# Substitutions in an antibody Fv designed against a DUF1905 protein

The target is a DUF1905 domain-containing protein from Actinomycetes: MPFHATLVRRPGPGGWVFAPVPGSHAPEVAGPFGRVPVTATVDGHTWATSVWRDREAGWLLPVPARVRRGKDDGDTVIAEVAVDPGRL

The starting antibody Fv is: VH: QVQLVQSGAEVKKPGASVKVSCKASGYTFTSYFIHWVRQAPGQGLEWMGRINPKYGTTKYAPRLQDRVTMTRDTSTSTVYMELSSLRSEDTAVYYCARLDVVEATVFDVWGQGTTVTVSS VL: DVVMTQSPLSLPVTLGQPASISCKSSQSLVVSGYNLFLNWFQQRPGQSPRRLIYKTSERDSGVPDRFSGSGSGTDFTLKISRVEAEDVGVYYCMQNLQSPWTFGQGTRLEIK

Predicted structure:
């Protein structure tokens, strides 16, 4: 079940870029420290990672530079996340 | 009620600068990028760039990158677009429009527009 | 830059008849088989643009069901099944696949 996300660069060392995950596509329960392991796909690139529950911004998917292929803050991607129950 | 309310019309001479404001209300200001789009008289729409009001990060259209600056004031829920070194070709209506960060809802709300006239 | 080309640029239509507006992109807007980066806006005389269609075919809230969007790749269409007087205005397509985001030239719809 794919969704659109607007990439957001958050301040900090390295300048992490996240794709917000809408509640309808987010995990139903949070793991320890608000983290849930997932298999993510962004613009057709699939990898293992985690989504993180942020108190203000909701669920966030970190998107590495190699996956983004030049997309950055404010660009739109197509994303999918699937909870990886083997890594909970 | 969700609104974007822009500052009033401006008349400028070539070489001057103009700063247009866009005040947001009725929603969480920092959850939406603000984009600027302009429309010259009788012409189509031109995307100018965007700002993330939460962090102040920006992206500008390459054709305008040397002359446009976007800023925001989170305490007043207002973004600003400044265009410098004005030319007659910059005469246009300038619009702000929002982009939802989470749901990626594109330009569902627009400001009323600000007319900028550049004349000698 | 992705160039968006609309046709026709002027579209006179008889009330109650259908209208169709073409939008072509200079590059494919498909990503991973998903066709979701084309949007349509309506600008009535003297007003700001209003979103009609997003994600190629999704009607915005409050948009009548006589409006529909379709297409894939480089070819997209906005259809109005039965034109009403309130539909007068200029219609723009826009791609949001890559920056800079770009609009078509606009199609001016008028009643004959």
């Amino acid at each position: 079940m794919p969704f659109h996300a607007t990439l957001v660069r958050r301040p900090g060392p390295g300048g992490w870029v996240f794709a917000p995950v809408p509640g309808s596509h987010a995990p139903e329960v949070a793991g320890p420290f608000g983290r849930v392991p997932v298999t993510a796909t962004v613009d057709g690139h699939t990898w293992a990672t985690s989504v993180w529950r942020d108190r203000e911004a909701g669920w966030l998917l970190p998107v590495p530079a190699r996956v983004r292929r030049g997309k950055d803050d404010g660009d739109t991607v197509i994303a999918e996340v699937a909870v990886d129950p083997g890594r909970l | 009620q969700v609104q974007l309310v822009q500052s009033g019309a401006e008349v400028k001479k070539p070489g001057a600068s103009v700063k247009v404001s866009c005040k947001a209300s009725g929603y969480t200001f920092t959850s939406y990028f603000i984009h600027w789009v302009r429309q010259a008289p009788g012409q189509g729409l031109e995307w100018m760039g965007r700002i993330n009001p939460k962090y102040g990060t920006t992206k500008y259209a390459p054709r305008l990158q040397d002359r446009v600056t976007m800023t925001r004031d989170t305490s007043t829920s207002t973004v600003y677009m400044e265009l410098s070194s004005l030319r007659s070709e910059d005469t246009a209506v300038y619009y702000c429009a929002r982009l939802d960060v989470v749901e990626a809802t594109v330009f569902d709300v627009w400001g009323q527009g600000t007319t900028v006239t550049v004349s000698s | 830059d992705v160039v968006m080309t609309q046709s026709p640029l002027s579209l006179p239509v008889t009330l109650g008849q259908p209208a169709s507006i073409s939008c072509k992109s200079s590059q494919s807007l498909v990503v991973s088989g998903y066709n979701l980066f084309l949007n349509w806006f309506q600008q009535r005389p003297g007003q700001s643009p209003r979103r009609l269609i997003y994600k190629t075919s999704e009607r915005d809230s409050g948009v009548p069901d006589r409006f529909s969007g379709s297409g894939s790749g480089t070819d997209f269409t906005l259809k109005i099944s039965r034109v009403e007087a309130e539909d007068v205005g200029v219609y723009y397509c826009m791609q949001n696949l890559q920056s800079p985001w770009t609009f078509g030239q606009g199609t001016r719809l008028e009643i004959k």

The site combines strand residues, including His4 to Arg9, Pro20, Gly74 to Thr76 and Ile78, with loop residues such as Pro2, Arg10, Asp43, Glu56 and Asp73. All structures and binding effects here are computed rather than measured, so they may be mistaken.

Target residues carry no prefix, while H: and L: mark the antibody's heavy and light chains, each numbered sequentially. Every mutant is compared with the parent sequence, the best design up to that point.

## L:Y34R

What happens when arginine replaces this CDR-L1 tyrosine?

Prediction: Predicted affinity decreases. Arginine lies against Pro2 and Ile78 as tyrosine does, but a flexible, charged chain probably suits that nonpolar patch less well than a ring. Ile78 also trades its contact with L:Leu36 for one with L:Val31, and H:Val102 leaves Pro20.

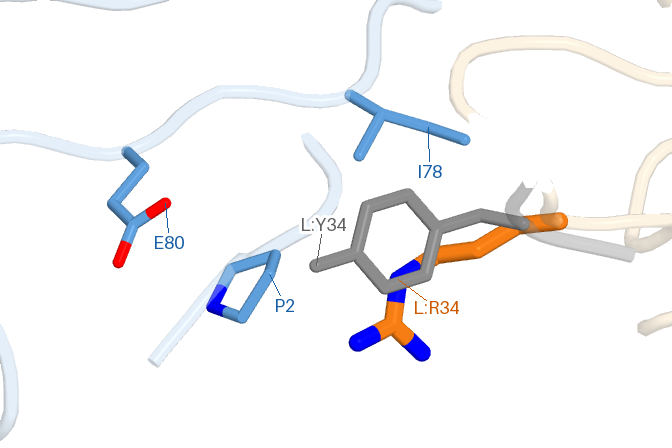
L:Y34R near Pro2, Ile78 and Glu80, with the old side chain gray, the new one orange and target residues blue. In every panel, a dashed line is a polar contact in that particular model; the text follows the consensus of the predictions, so the two can differ.

## H:V101Y

How does tyrosine fare in place of this CDR-H3 valine?

Prediction: The mutant is far inferior by the score. H:Val101 hydrogen-bonds backbone to backbone with Thr6, a strand pairing that β-branched residues generally suit. The mutant cannot be placed reliably on the target, so its contacts are unknown.

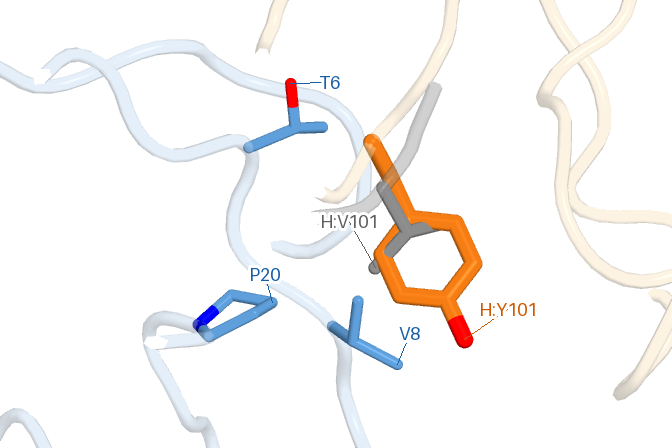
H:V101Y with target Thr6, Val8 and Pro20.

## H:P53A

What follows from changing a CDR-H2 proline to alanine?

Prediction: Predicted binding is stronger, and H:P53A joins the parent sequence. Neither residue touches the target consistently, so contacts do not explain the gain. Releasing proline's backbone constraint may help the loop settle.

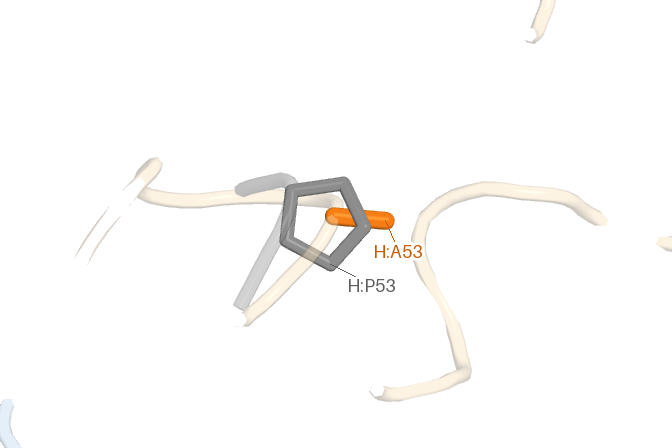
H:P53A, with no target residue near enough to draw.

## H:F33R + H:L99P

What is the effect of arginine in CDR-H1 together with proline in CDR-H3?

Prediction: Predicted binding is weaker. In the parent sequence, H:Phe33 rests on Thr6, Asp73 and Gly74, and H:Leu99 on Thr6. Arginine keeps Gly74, forms a salt bridge with Asp73 and hydrogen-bonds to the Leu7 backbone, while proline makes no lasting contact.

Although H:Asn52 gains a hydrogen bond to Asp73, H:Thr57 loses its own, and the H:Asp100 backbone bond to Thr6 and the H:Lys54 salt bridge to Glu56 disappear. These losses may outweigh the gains, but neither substitution can be blamed alone.

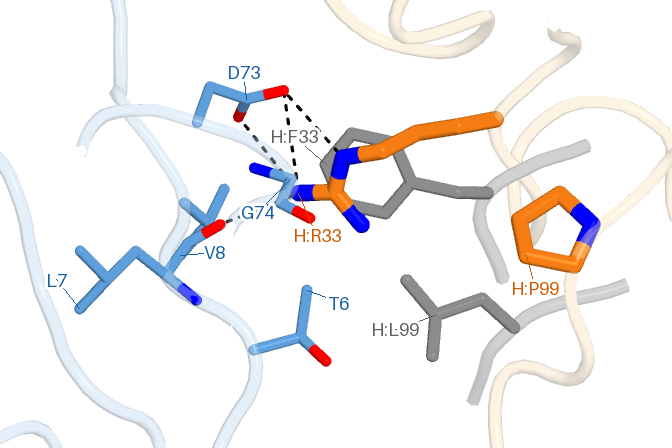
H:F33R + H:L99P with target Thr6, Leu7, Val8, Asp73 and Gly74.

## L:Y34T + L:S99K

How does the design respond to threonine in CDR-L1 and lysine in CDR-L3?

Prediction: Predicted affinity decreases sharply. The pair removes both the ring covering Pro2 and Ile78 and the serine that hydrogen-bonds to Asp75. No dependable model of the complex emerges, and the two effects cannot be separated.

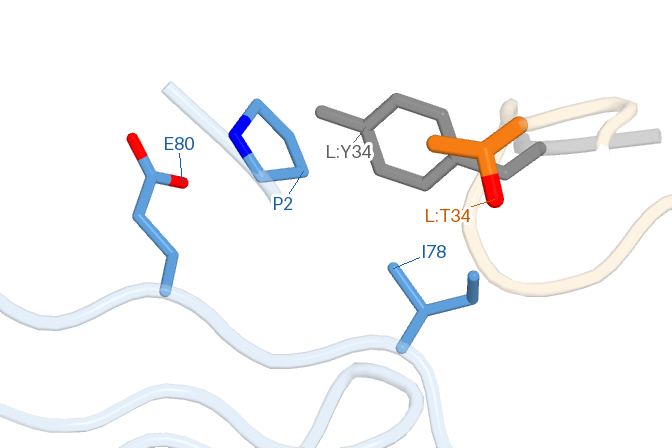
L:Y34T with target Pro2, Ile78 and Glu80.

## L:S99F

What if that CDR-L3 serine alone becomes phenylalanine?

Prediction: Predicted binding is much weaker. The mutant's position on the target is uncertain. A plausible explanation is that a bulky, nonpolar ring cannot replace serine's hydrogen bond to the charged Asp75.

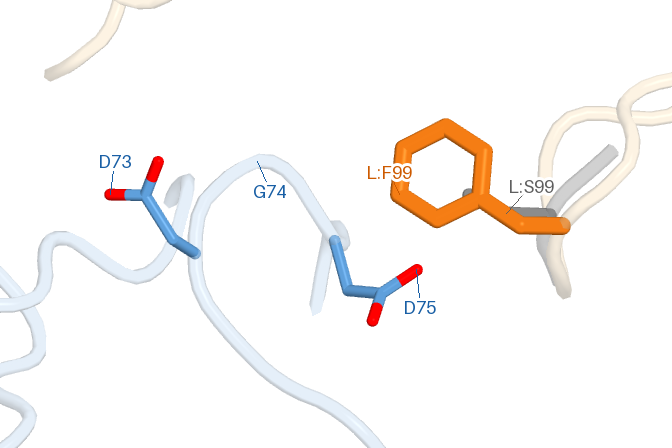
L:S99F with target Asp73, Gly74 and Asp75.

## L:L36R + L:F37I

What do arginine and isoleucine do at these adjacent CDR-L1 positions?

Prediction: This mutant is inferior by the score. L:Leu36 and L:Phe37 both contact His4 and Ile78, and the ring also reaches Thr76 and Val77. Their replacements keep only His4, which arginine merely grazes.

Elsewhere, H:Lys59 takes over the Asp75 salt bridge from H:Arg50, and the CDR-H3 backbone gains a hydrogen bond to His4 but loses one to Thr6. Reduced nonpolar coverage around Ile78 is a likely cost of the pair.

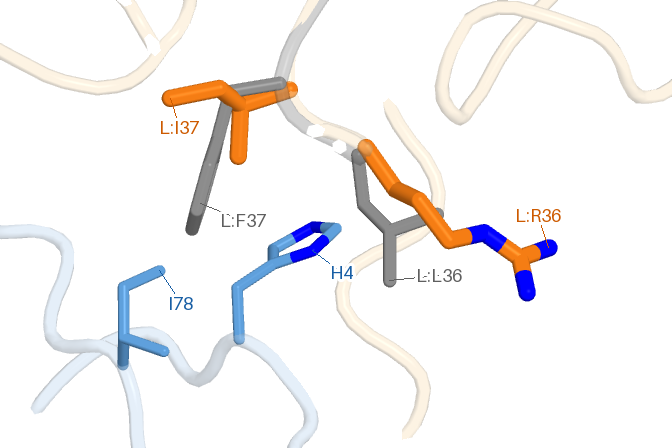
L:L36R + L:F37I with target His4 and Ile78, the old binder superimposed on the new pose.

## H:L99F

How does phenylalanine compare with leucine at this CDR-H3 position?

Prediction: Predicted affinity decreases. Both side chains touch Thr6, and H:Val101 now leans on it instead of Val8. However, Thr6 loses its contact with H:Phe33 and its hydrogen bond to the H:Asp100 backbone. That bond also vanishes in the proline-containing mutant, suggesting that leucine's shape helps position its neighbours.

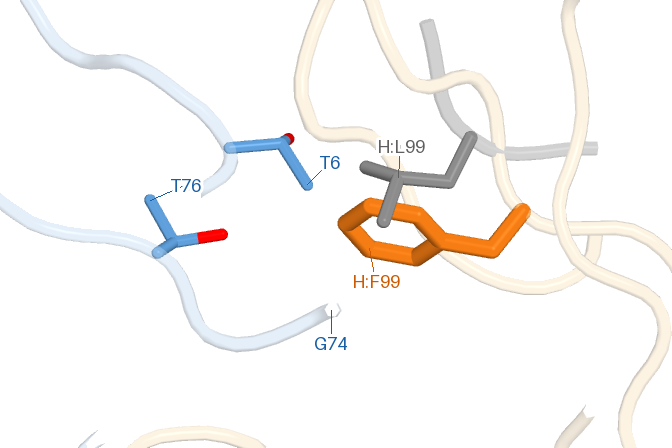
H:L99F with target Thr6, Gly74 and Thr76.

## H:V101R

What results from putting arginine in place of H:Val101?

Prediction: Predicted binding is far weaker. Valine pairs with the Thr6 backbone and, in this parent sequence, sits against Val8. Arginine holds no stable contact, perhaps because it is too long for this spot. A new hydrogen bond from H:Asn52 to Asp73 apparently cannot compensate.

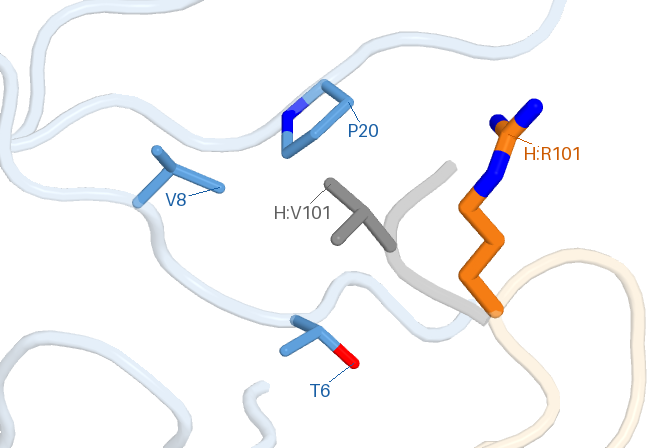
H:V101R with target Thr6, Val8 and Pro20.

## H:E103I + L:S99R

How do isoleucine in CDR-H3 and arginine in CDR-L3 perform together?

Prediction: By the score, the pair is inferior. H:Glu103 only brushes His4 and Pro22, and isoleucine brushes His4 alone. L:Arg99 replaces serine's hydrogen bond to Asp75 with a salt bridge and bonds to the Gly70 backbone, while H:Lys59 gains a salt bridge to Asp72. These seemingly favorable contacts leave the result unexplained.

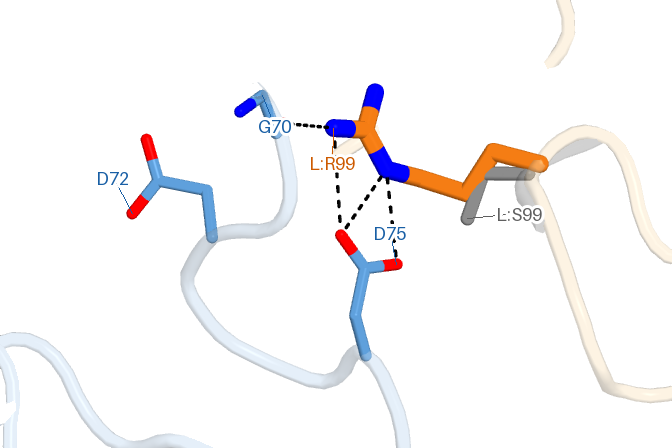
L:S99R with target Gly70, Asp72 and Asp75.

## H:V101Y on the H:P53A background

How does this tyrosine fare now that the parent sequence carries H:Ala53?

Prediction: Predicted affinity again decreases greatly. This time tyrosine visibly retains the Thr6 backbone pairing and the Val8 contact, and H:Asn52 gains a hydrogen bond to Asp73, so contacts do not account for the drop. Taken with arginine, it suggests a preference for a compact, β-branched side chain.

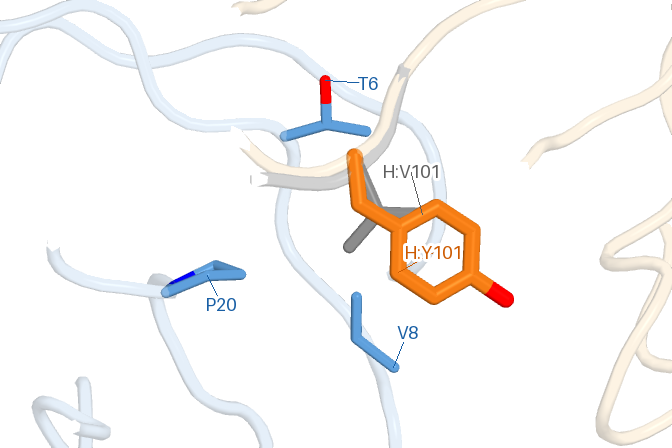
H:V101Y with target Thr6, Val8 and Pro20.

## L:Y34F

What does removing the hydroxyl from L:Tyr34 do?

Prediction: Predicted binding is weaker. Phenylalanine meets Pro2 and Ile78 just as tyrosine does, so no lost contact explains the change. The hydroxyl may help by keeping the ring's edge compatible with water.

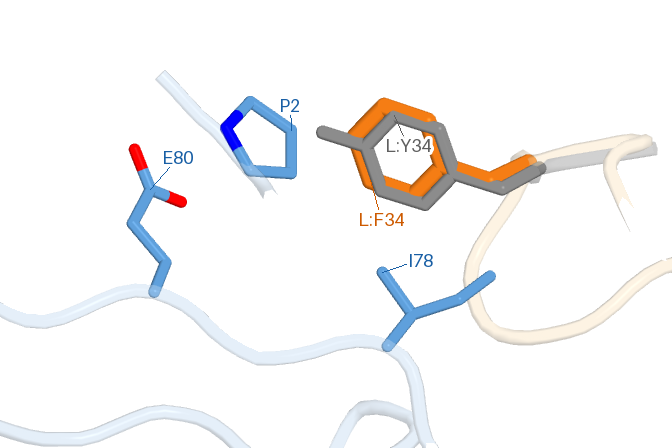
L:Y34F with target Pro2, Ile78 and Glu80.

## H:V102Y

What happens when H:Val102, also in CDR-H3, becomes tyrosine?

Prediction: The mutant is inferior by the score. Tyrosine keeps valine's contact with Pro20 and extends to Ala57, while H:Tyr55 gains a hydrogen bond to Arg10. The contacts reveal no penalty, though accommodating the larger ring might strain the loop.

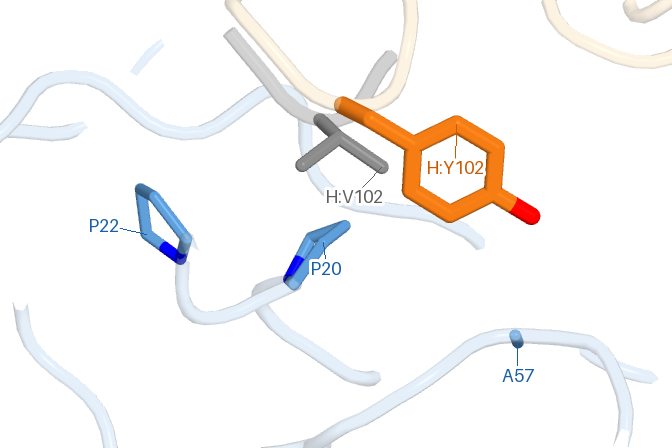
H:V102Y with target Pro20, Pro22 and Ala57.

## L:S32G

What is the effect of trimming a CDR-L1 serine to glycine?

Prediction: Predicted affinity increases, so L:S32G is carried forward with H:P53A. Both residues only skim the target loop at Asp43 and Gly44. With contacts unchanged, the benefit may come from the wider range of backbone angles open to glycine.

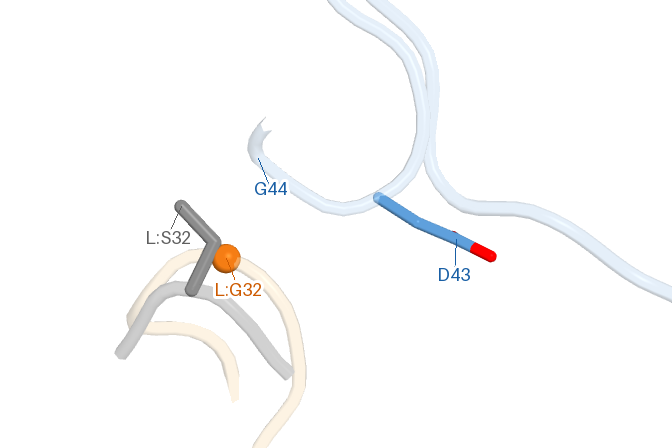
L:S32G with target Asp43 and Gly44.

## H:F33Q

How does glutamine perform in place of the CDR-H1 phenylalanine?

Prediction: It is far inferior by the score. The original ring spans Thr6, Asp73 and Gly74, linking two segments of the site. The mutant has no reliably modelled binding arrangement, but a flexible amide presumably cannot supply the same flat surface.

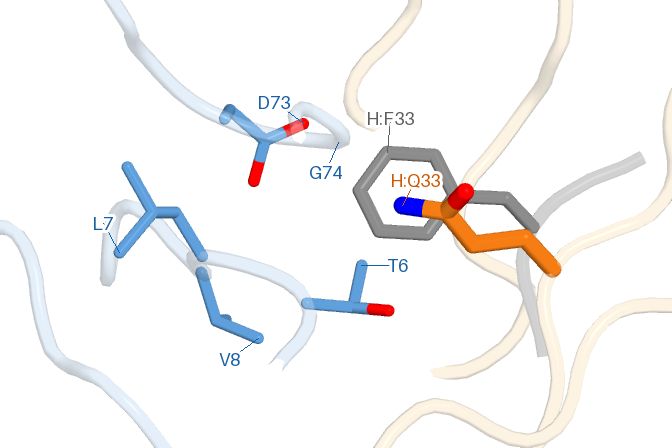
H:F33Q with target Thr6, Leu7, Val8, Asp73 and Gly74.

## H:E103T + L:L36D

What comes of pairing threonine in CDR-H3 with aspartate in CDR-L1?

Prediction: Predicted binding is stronger, and both substitutions enter the parent sequence. L:Leu36 hydrogen-bonds to His4 through its backbone, whereas aspartate bonds through its side chain and still lies against His4 and Ile78. H:Thr103 keeps glutamate's slight contact with His4, though not with Pro22.

H:Tyr55 gains a hydrogen bond to Arg10, while H:Val102 loses Pro22, L:Phe37 loses Val77 and L:Leu97 loses a backbone bond to Lys71. A carboxylate suits histidine and may contribute, but neither substitution is tested alone.

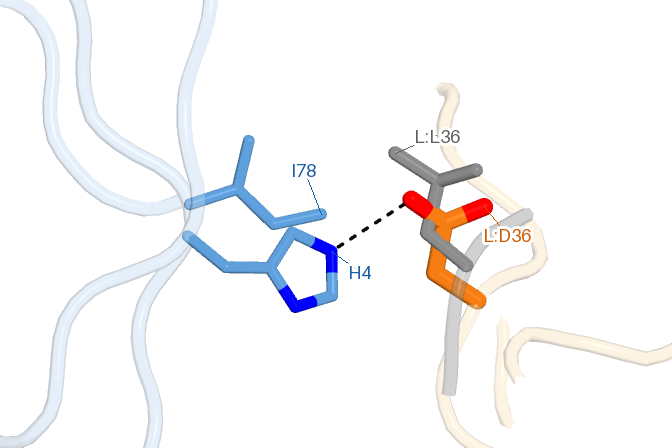
L:L36D with target His4 and Ile78.

## H:F33N

What does asparagine do in place of H:Phe33?

Prediction: Predicted affinity decreases steeply. The short amide scarcely reaches Thr6 and Gly74 and no longer meets Asp73. H:Asp100 also loses its backbone bond to Thr6, and H:Val101 shifts its packing from Val8 to Thr6. The ring may therefore support CDR-H3 as well as cover the target.

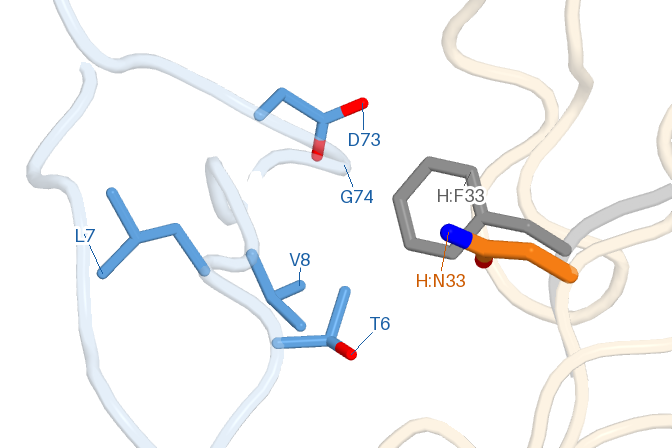
H:F33N with target Thr6, Leu7, Val8, Asp73 and Gly74.

## L:Y34W

How does tryptophan compare with L:Tyr34?

Prediction: Predicted affinity is essentially unchanged, and the parent sequence keeps tyrosine. Tryptophan covers the same Pro2 and Ile78 patch. Both residues combine an aromatic ring with a polar group, which may be what separates them from phenylalanine and arginine.

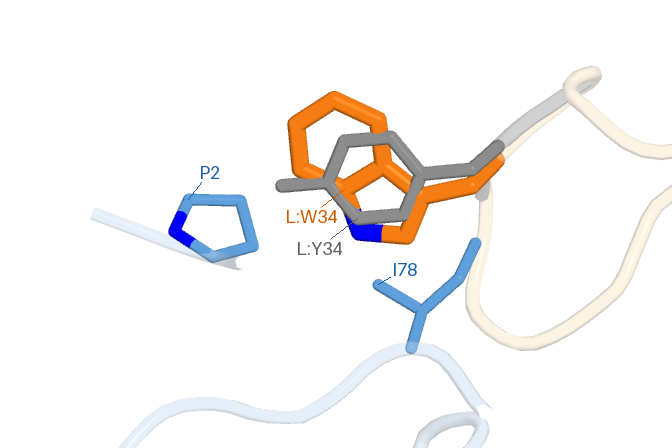
L:Y34W with target Pro2 and Ile78.

## H:P53A + H:E103T + L:S32G + L:L36D

The best design overall, far superior to the start by the score, is: VH: QVQLVQSGAEVKKPGASVKVSCKASGYTFTSYFIHWVRQAPGQGLEWMGRINAKYGTTKYAPRLQDRVTMTRDTSTSTVYMELSSLRSEDTAVYYCARLDVVTATVFDVWGQGTTVTVSS VL: DVVMTQSPLSLPVTLGQPASISCKSSQSLVVGGYNDFLNWFQQRPGQSPRRLIYKTSERDSGVPDRFSGSGSGTDFTLKISRVEAEDVGVYYCMQNLQSPWTFGQGTRLEIK

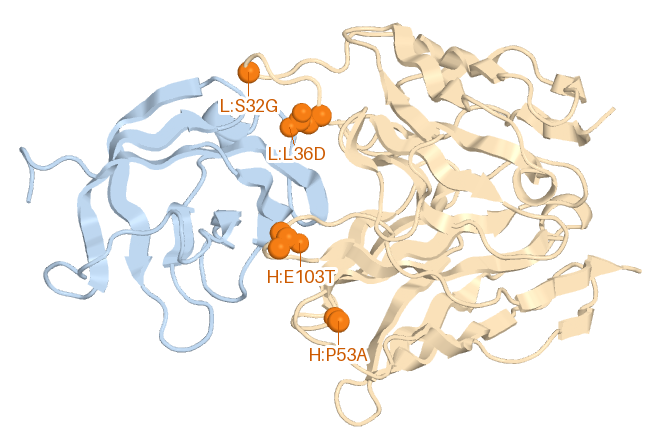
The final complex, with the target pale blue, the binder pale orange and side chains that differ from the start as orange spheres.

## What this target wants from a binder

In the confidently modelled final interface, the heavy chain holds the Thr6 strand and the segment from Asp73 to Asp75. The predictions favor a flat nonpolar ring at H:Phe33, an aliphatic side chain at H:Leu99, and compact residues at H:Val101 and H:Val102, with CDR-H3 backbone bonds to Thr6 intact. H:Arg50, H:Lys54, H:Tyr55 and H:Thr57 add polar links to Asp75, Glu56, Arg10 and Asp73 respectively, although no mutant tests these positions.

On the light chain, the predictions favor tyrosine or tryptophan at L:34 over Pro2 and Ile78, and a small hydrogen-bonding residue at L:Ser99 beside Asp75. Support for L:Phe37, and for L:Asp36 with H:Thr103 near His4, comes only from paired substitutions. H:Ala53 and L:Gly32 are favored despite making little or no contact.

The predictions disfavor polar replacements for H:Phe33, large side chains at either of those CDR-H3 valines, and phenylalanine at H:99 or L:99. Extra contacts alone are a poor guide, since several mutants gain salt bridges or packing while their predicted binding weakens.